Side-chain recognition between a nanobody and a fungal inhibitor I9 domain

The starting design is a nanobody (VHH) of 124 residues, whose CDR2 and CDR3 loops make most of its contact with an inhibitor I9 domain-containing protein from Rhizoctonia solani. All structures and binding outcomes here come from computational prediction, and none has been measured.

Target sequence: MSESSTVPILRSPENTIPNQYLVMLKDHGDLASHLAWLQQRDSTLDGEPPKCKVIHQFEQVYKGYAAVLTKPVLEDLTKRDDVESIAEDSRPSW

Starting nanobody: QVQLVESGGGSVQAGGSLRLSCAASGSISSFRILAWFRQAPGKGREGVAVILGGKPRYDAVKGRFTISQDNAKNTLYLQMNSLKPEDTAMYYCAALDGISLRALQLPTDGFQYWGQGTQVTVSS

This is the structural model for those sequences.
Amino acid sequence: MSESSTVPILRSPENTIPNQYLVMLKDHGDLASHLAWLQQRDSTLDGEPPKCKVIHQFEQVYKGYAAVLTKPVLEDLTKRDDVESIAEDSRPSW
Amino acid sequence: QVQLVESGGGSVQAGGSLRLSCAASGSISSFRILAWFRQAPGKGREGVAVILGGKPRYDAVKGRFTISQDNAKNTLYLQMNSLKPEDTAMYYCAALDGISLRALQLPTDGFQYWGQGTQVTVSS
């Protein structure tokens, strides 16, 4: 039971990329299973194409992915026990 | 705005140890990503170790180096053990206020703040 463990969304101070997030998994998380869940969650809307888009998967510094996410999917991600952190993606401006 | 200053470099024989420090002029806890990079003569700057949200997340040298931070002292550290001549390089600390896919890929243009570097020389 994980009632007070919602994951905060880390905000970027500037140059955020709209609707694009970094989702970083805990060490025990399984990226393939997580992405299968994401695909199923996004595809529950009848007659509409998927709106979330995984842009890049990474494992070097962190296990996770960059994706365009809808607000409902993002909210569900904050409640998953395999997610360590979520952050707004941004572009270098320097 | 924010200044980073490395120290602790020097010359050491192979097998030796050094501890690098990176002092920040502002609060180090405000940086989401802190990293050490190195640049050997004639080569590009490469990431060596990363700490993200206070947790070490990357180690290019398979456990010989340990990155850590002390928020009370506003200092990032790199403990370098079992040094080899191939570790000879200028070592830089780097920081980003925030997080980005670019920074997680460890190219130099993903990091906003840089120190001037400290030289590490490892002789055989």

Residues are numbered sequentially along each chain, without an antibody numbering scheme. The binder's CDR3 lays aliphatic side chains on target strand residues Leu22, Met24, His56, Phe58 and Ala66, and also meets target Trp94. CDR2 covers the target loop from Gln60 to Tyr62 and forms salt bridges with target Asp27 and Glu84, while CDR1 touches target Leu10.

Every mutation is in the binder. Each variant is compared with the parent sequence, the best design up to that point, and its mutations are kept only if it becomes the new parent.

Binder Leu101, in CDR3, packs against target His56, Phe58 and Ala66, and its backbone hydrogen-bonds to Asp89. If the binder is given p.Leu101Thr, it is predicted to bind the target worse. Threonine adds a hydrogen bond to Asp89 but no longer reaches Phe58, and binder Arg57 loses its hydrogen bond to target Tyr62. The new polar contact seems a poor exchange for leucine's hydrophobic reach.

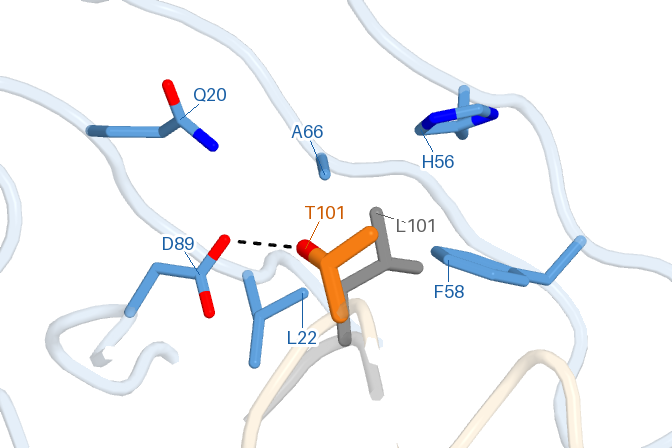
The p.Leu101Thr mutation near target His56, Phe58, Ala66 and Asp89, with the old side chain gray, the new one orange and target residues blue. These views use one predicted model apiece and draw its polar contacts as dashes; the text goes by what most predictions agree on, which may be fewer bonds.

The mutation p.Leu101Tyr puts an aromatic ring in place of the same leucine against target His56, Phe58 and Ala66. For this variant, predicted binding deteriorates. No reliable binding geometry emerges, so the reason is conjectural, but a long, rigid phenol may fit badly where a branched aliphatic chain sits well.

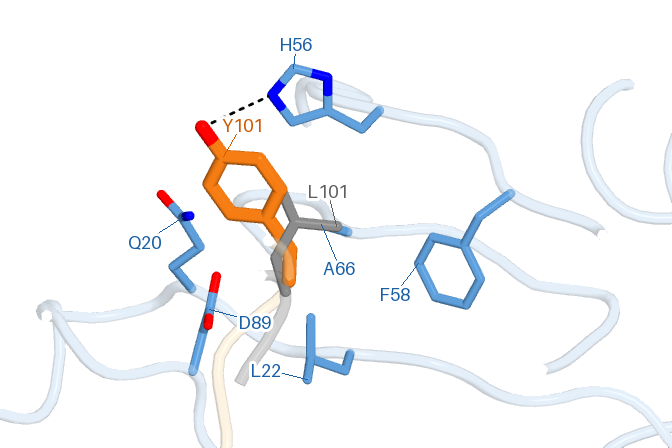
The p.Leu101Tyr mutation near target Leu22, His56, Phe58 and Ala66.

In CDR2, p.Leu52Val shortens a side chain that rests on target Tyr62. The predicted consequence is that binding improves, and the variant becomes the parent sequence. Valine keeps the Tyr62 contact, and binder Leu104 now reaches that ring too. Binder Arg57 gives up its bonds to Tyr62 and Glu84 and hydrogen-bonds to the backbone of target Val61, while binder Arg102 leaves target Pro92. The smaller residue may let its neighbours settle more closely around the target loop.

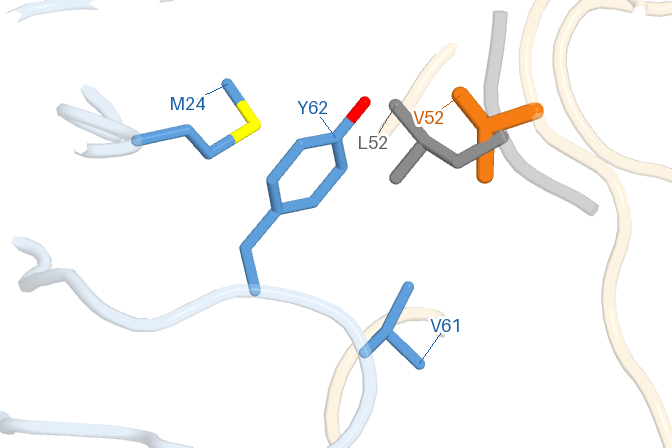
The p.Leu52Val mutation near target Met24, Val61 and Tyr62.

The variant p.Arg57Asn + p.Leu101Arg alters both loops. Binder Arg57 pairs with target Asp27, bonds to the Val61 backbone and lies on Val61 and Tyr62; Leu101 now covers target Leu22 as well as His56, Phe58 and Ala66. The complex is predicted to hold far less tightly than that of the parent, and it has no dependable placement. Losing a salt bridge and pushing a charge onto a largely nonpolar surface could each be responsible.

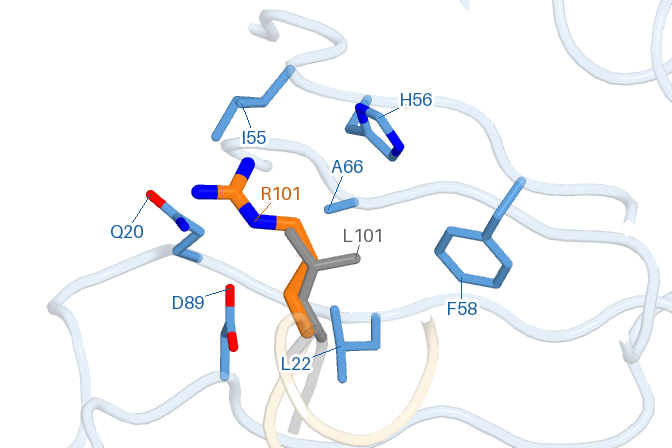
The p.Leu101Arg mutation near target Leu22, His56, Phe58 and Asp89.

Binder Ala103, in CDR3, has no consistent contact with the target. Given p.Ala103Ser, the binder is predicted to bind worse. Serine finds no partner either, so the contacts do not explain the loss.

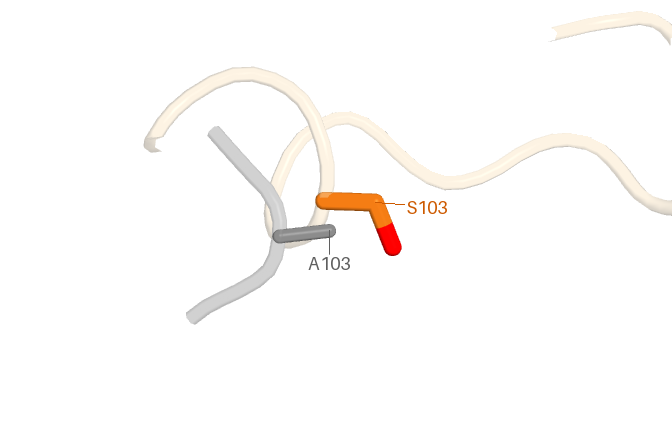
The p.Ala103Ser mutation, with no target residue close enough to be drawn.

Binder Leu104 lies against target Phe58, Val61 and Tyr62. For the p.Leu104Asp variant, computed binding deteriorates sharply, and the nanobody cannot be placed with confidence. A carboxylate among these side chains would have to shed water with no positive charge to compensate, while leucine's hydrophobic packing is forfeited.

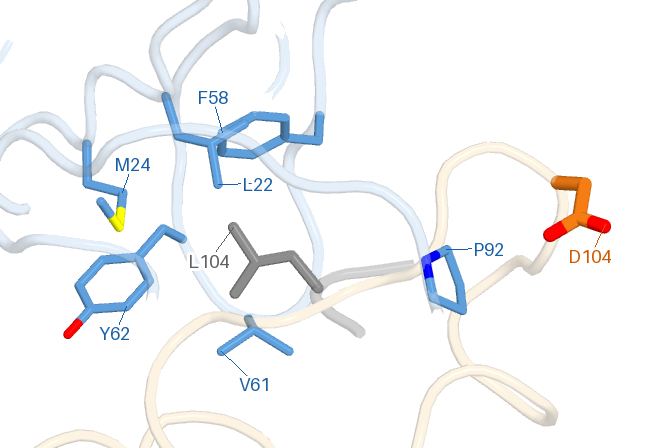
The p.Leu104Asp variant laid onto the parent's pose, near target Phe58, Val61 and Tyr62.

The mutation p.Val50Phe enlarges a CDR2 residue that touches target Val61. In the prediction, binding worsens. Phenylalanine still touches Val61 and binder Arg57 regains its salt bridge to Glu84, but hydrogen bonds are lost from Arg57 to the Val61 backbone and from the backbone of binder Asp109 to target Trp94. The ring appears to disturb its surroundings without finding new surface to cover.

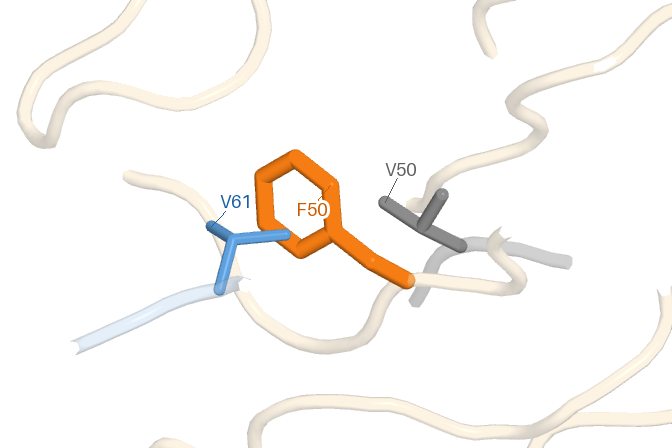
The p.Val50Phe mutation beside target Val61.

In CDR3, p.Asp97Arg + p.Gln105Leu replaces an aspartate that only grazes target Pro13 and a glutamine that hydrogen-bonds to target His56. This complex is predicted to be far tighter than that of the parent, and the variant becomes the new parent sequence. Leu105 packs on His56, whereas Arg97 has no lasting contact. Binder Tyr58 also gains target Val61, and Arg102 returns to Pro92. Leucine plausibly extends the hydrophobic interface, and arginine may suit a target with a net negative charge, but their contributions cannot be separated.

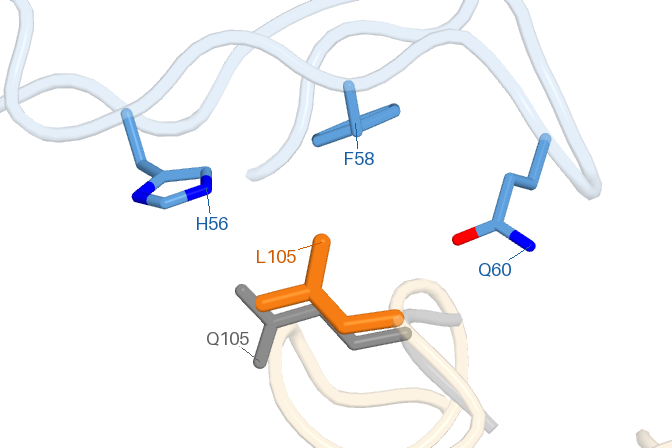
The p.Gln105Leu mutation near target His56, Phe58 and Gln60.

Binder Arg102 rests on target Pro92, and its neighbour Ala103 makes no regular contact. If the binder is given p.Arg102Tyr + p.Ala103Ser, it is expected to bind worse. The tyrosine does not hold on to Pro92, and the serine merely brushes target Val61. The lost packing may matter, although the serine was already unfavorable alone.

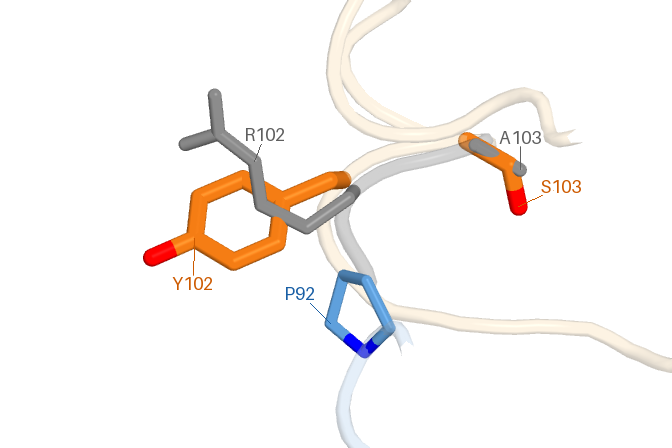
The p.Arg102Tyr + p.Ala103Ser mutations near target Pro92.

Binder Gly98 skims target Pro13, and Asp109 hydrogen-bonds through its backbone to target Trp94. For the p.Gly98Met + p.Asp109Thr variant, modelled binding deteriorates. Methionine packs on Pro13 and threonine preserves the backbone bond, so the contacts offer no explanation. CDR3 may depend on the glycine's flexibility or on the aspartate for its own shape.

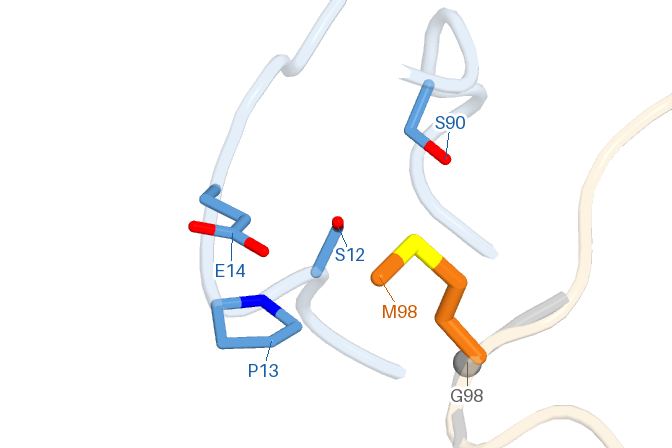
The p.Gly98Met mutation near target Ser12, Pro13, Glu14 and Ser90.

The variant p.Arg32Glu + p.Leu105Phe reverses the charge of a CDR1 residue lying on target Leu10 and enlarges the CDR3 residue on target His56. The modelled consequence is much weaker binding, with the nanobody shifted on the target. Glu32 has no stable contact, and Phe105 lies on Leu22 and Phe58. CDR3 gains other contacts, including a salt bridge from Arg102 to target Asp89, but in CDR2 Val52 leaves Tyr62 and Arg57 loses its bonds to Asp27 and Val61. Either mutation might drive the shift, whose gains apparently cannot replace the CDR2 contacts.

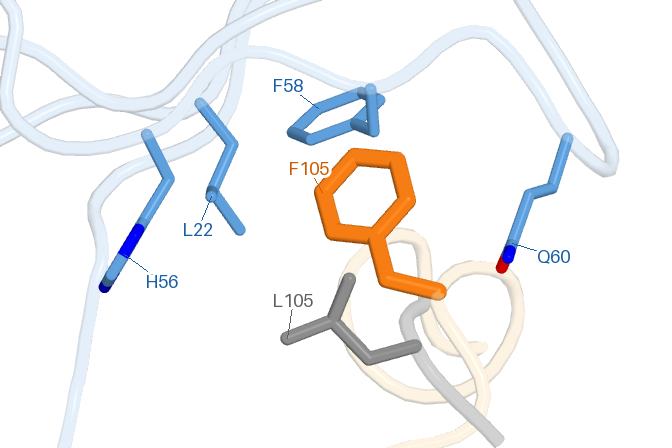
The p.Leu105Phe mutation near target Leu22, His56, Phe58 and Gln60.

Binder Tyr58 covers target Gln60 and Val61, and Leu104 covers Phe58, Val61 and Tyr62. With p.Tyr58Arg + p.Leu104Asn, the complex is expected to be far weaker than that of the parent, and its geometry is unresolved. Like the earlier aspartate, asparagine brings a polar group to a hydrophobic site, though losing the tyrosine ring may contribute as well.

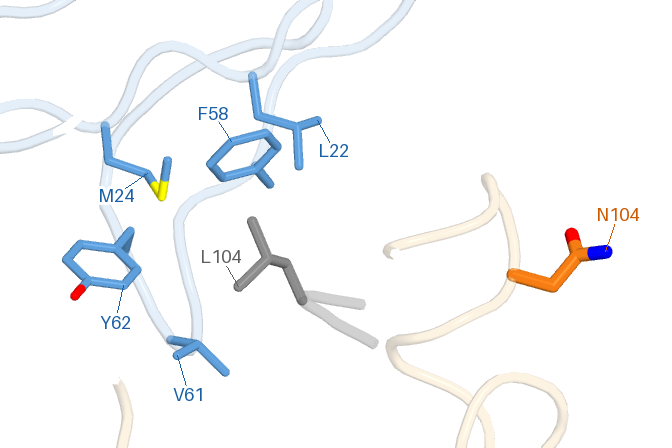
The p.Leu104Asn mutation near target Phe58, Val61 and Tyr62, with the variant laid onto the parent's pose.

The mutation p.Ala103Ser recurs alone, now in the parent carrying Arg97 and Leu105, where the alanine still has no steady partner. Given this mutation, the binder is predicted to bind worse. Serine again makes no lasting contact. The repeated result suggests an effect within CDR3, perhaps on its preferred backbone conformation.

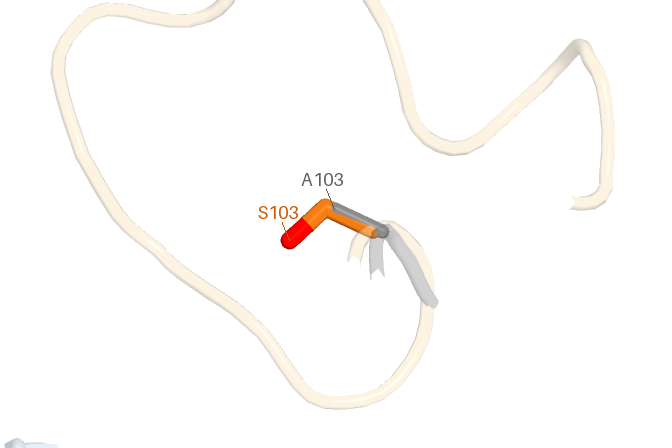
The p.Ala103Ser mutation, with no target residue within drawing range.

The variant p.Arg57Glu + p.Leu105Asn replaces the arginine that engages target Asp27, Val61 and Tyr62, together with the leucine on target His56. Predicted binding deteriorates greatly, and no trustworthy arrangement of the complex is found. Glutamate would face Asp27 with a like charge, and asparagine would give up nonpolar packing; either or both could account for the result.

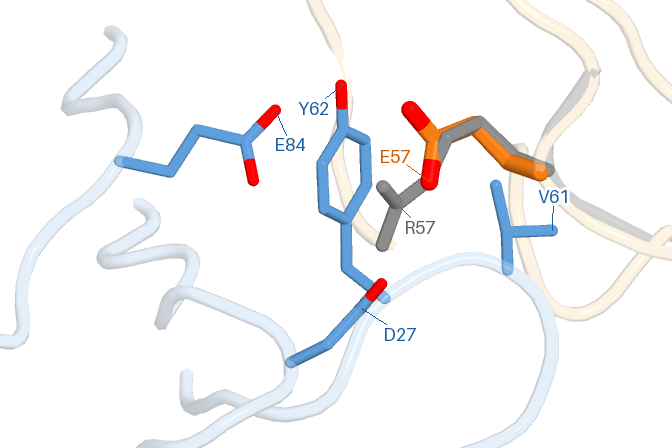
The p.Arg57Glu mutation near target Asp27, Val61, Tyr62 and Glu84, with the variant laid onto the parent's pose.

Taken alone, p.Arg102Tyr changes only the residue lying on target Pro92. The predicted consequence is that binding worsens. Tyrosine packs on Pro92 as arginine does, so the contacts leave the difference unexplained.

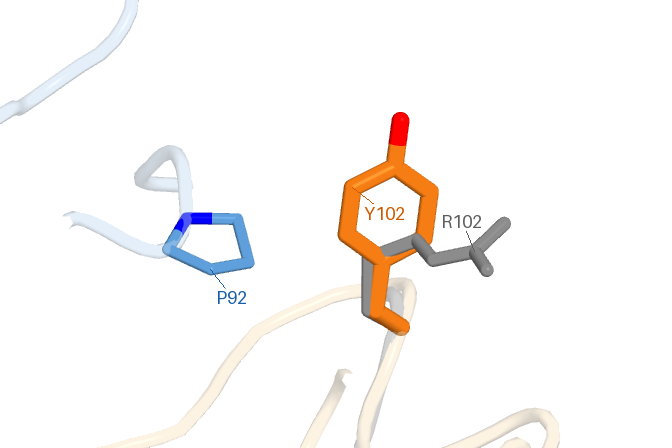
The p.Arg102Tyr mutation beside target Pro92.

The single mutation p.Arg57Asn substitutes a short, neutral amide for the side chain that pairs with target Asp27, bonds to the Val61 backbone and lies along Val61 and Tyr62. The complex is predicted to be much less tight than that of the parent, and the nanobody has no well-defined position. This isolates Arg57, which probably matters for both its charge and its reach. Asparagine supplies neither.

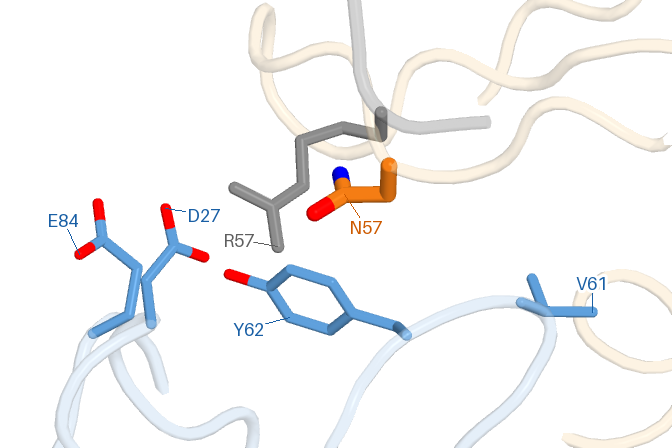
The p.Arg57Asn mutation near target Asp27, Val61, Tyr62 and Glu84.

Binder Leu106 packs against target Val61, and the backbone of Phe111 hydrogen-bonds to target Trp94. If the binder is given p.Leu106Glu + p.Phe111Tyr, it is expected to bind far worse. No credible structure of the complex emerges. A charge against Val61 is the more obvious suspect, since tyrosine could keep a backbone bond, but the pair does not establish this.

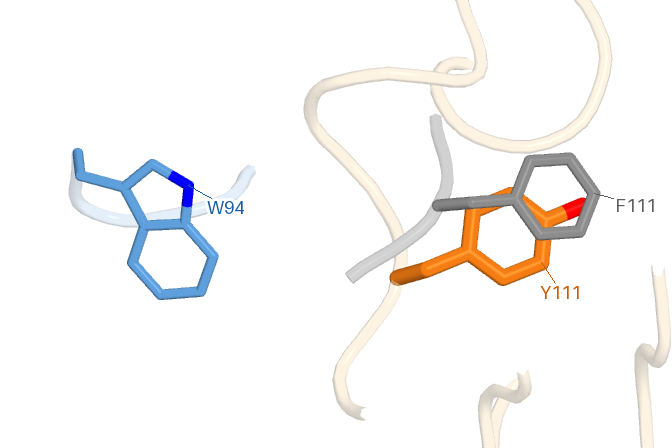
The p.Phe111Tyr mutation beside target Trp94.

The variant p.Arg102Tyr + p.Pro107Glu changes the residue on target Pro92 together with a CDR3 proline that has no consistent target contact. Computed binding improves, and the variant becomes the parent sequence. Tyr102 packs on Pro92, Glu107 has no steady partner, and binder Leu106 gains contact with target Gln60. Because p.Arg102Tyr alone is unfavorable in the same parent, the gain points to p.Pro107Glu, at least in the company of tyrosine. Removing proline's backbone constraint may let the adjacent leucine sit better.

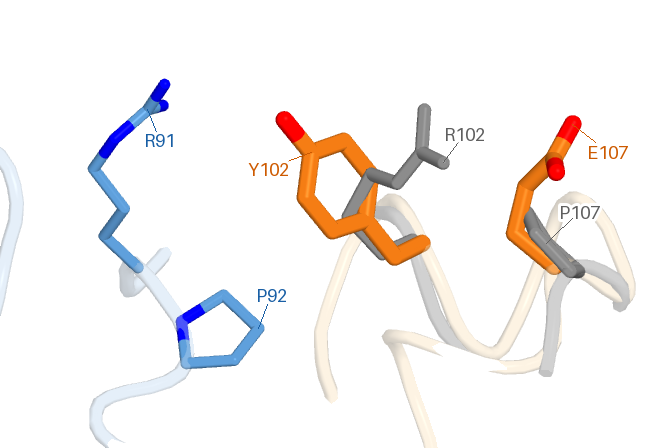
The p.Arg102Tyr + p.Pro107Glu mutations near target Arg91 and Pro92.

This variant is the best design overall. It carries p.Leu52Val + p.Asp97Arg + p.Arg102Tyr + p.Gln105Leu + p.Pro107Glu, has a confidently modelled interface, and is predicted to bind far better than the starting nanobody.

Final nanobody: QVQLVESGGGSVQAGGSLRLSCAASGSISSFRILAWFRQAPGKGREGVAVIVGGKPRYDAVKGRFTISQDNAKNTLYLQMNSLKPEDTAMYYCAALRGISLYALLLETDGFQYWGQGTQVTVSS

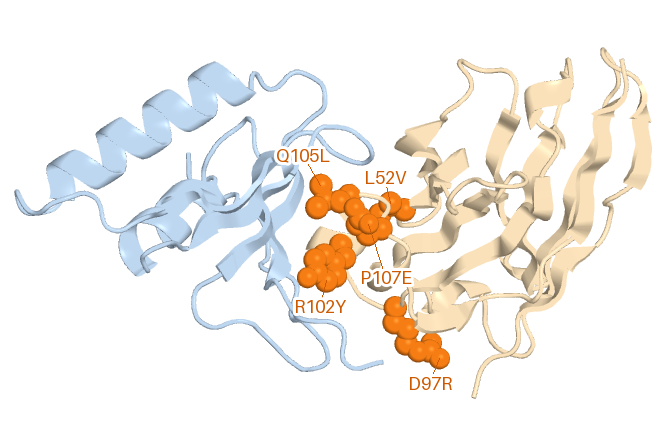
The whole final complex, with the target pale blue, the binder pale orange and the side chains that differ from the start shown as orange spheres.

For this target, the predictions favor an aliphatic CDR3 surface next to a positive charge in CDR2. Binder Leu101 covers target Leu22, His56, Phe58 and Ala66, and Leu104 covers Met24, Phe58, Val61 and Tyr62, with Ile99, Leu105 and Leu106 extending the patch. Binder Arg57 supplies the long, cationic side chain that reaches target Asp27 and the Val61 backbone. Around it, valines at binder positions 50 and 52 are preferred to the larger residues examined, and Tyr58 covers target Gln60 and Val61. Target Trp94 is held by backbone hydrogen bonds from binder positions 109 and 111 and by packing from Leu96 and Gln112.

The predictions disfavor shortening or neutralizing Arg57, placing polar or charged groups in the hydrophobic patch, and aromatic bulk at binder positions 50 and 101. Positions without steady contacts also count: alanine is favored over serine at 103, and Tyr102 is favored only in the variant that also has Glu107. An added contact is no guarantee of better predicted binding, particularly when the CDR2 contacts are lost in exchange.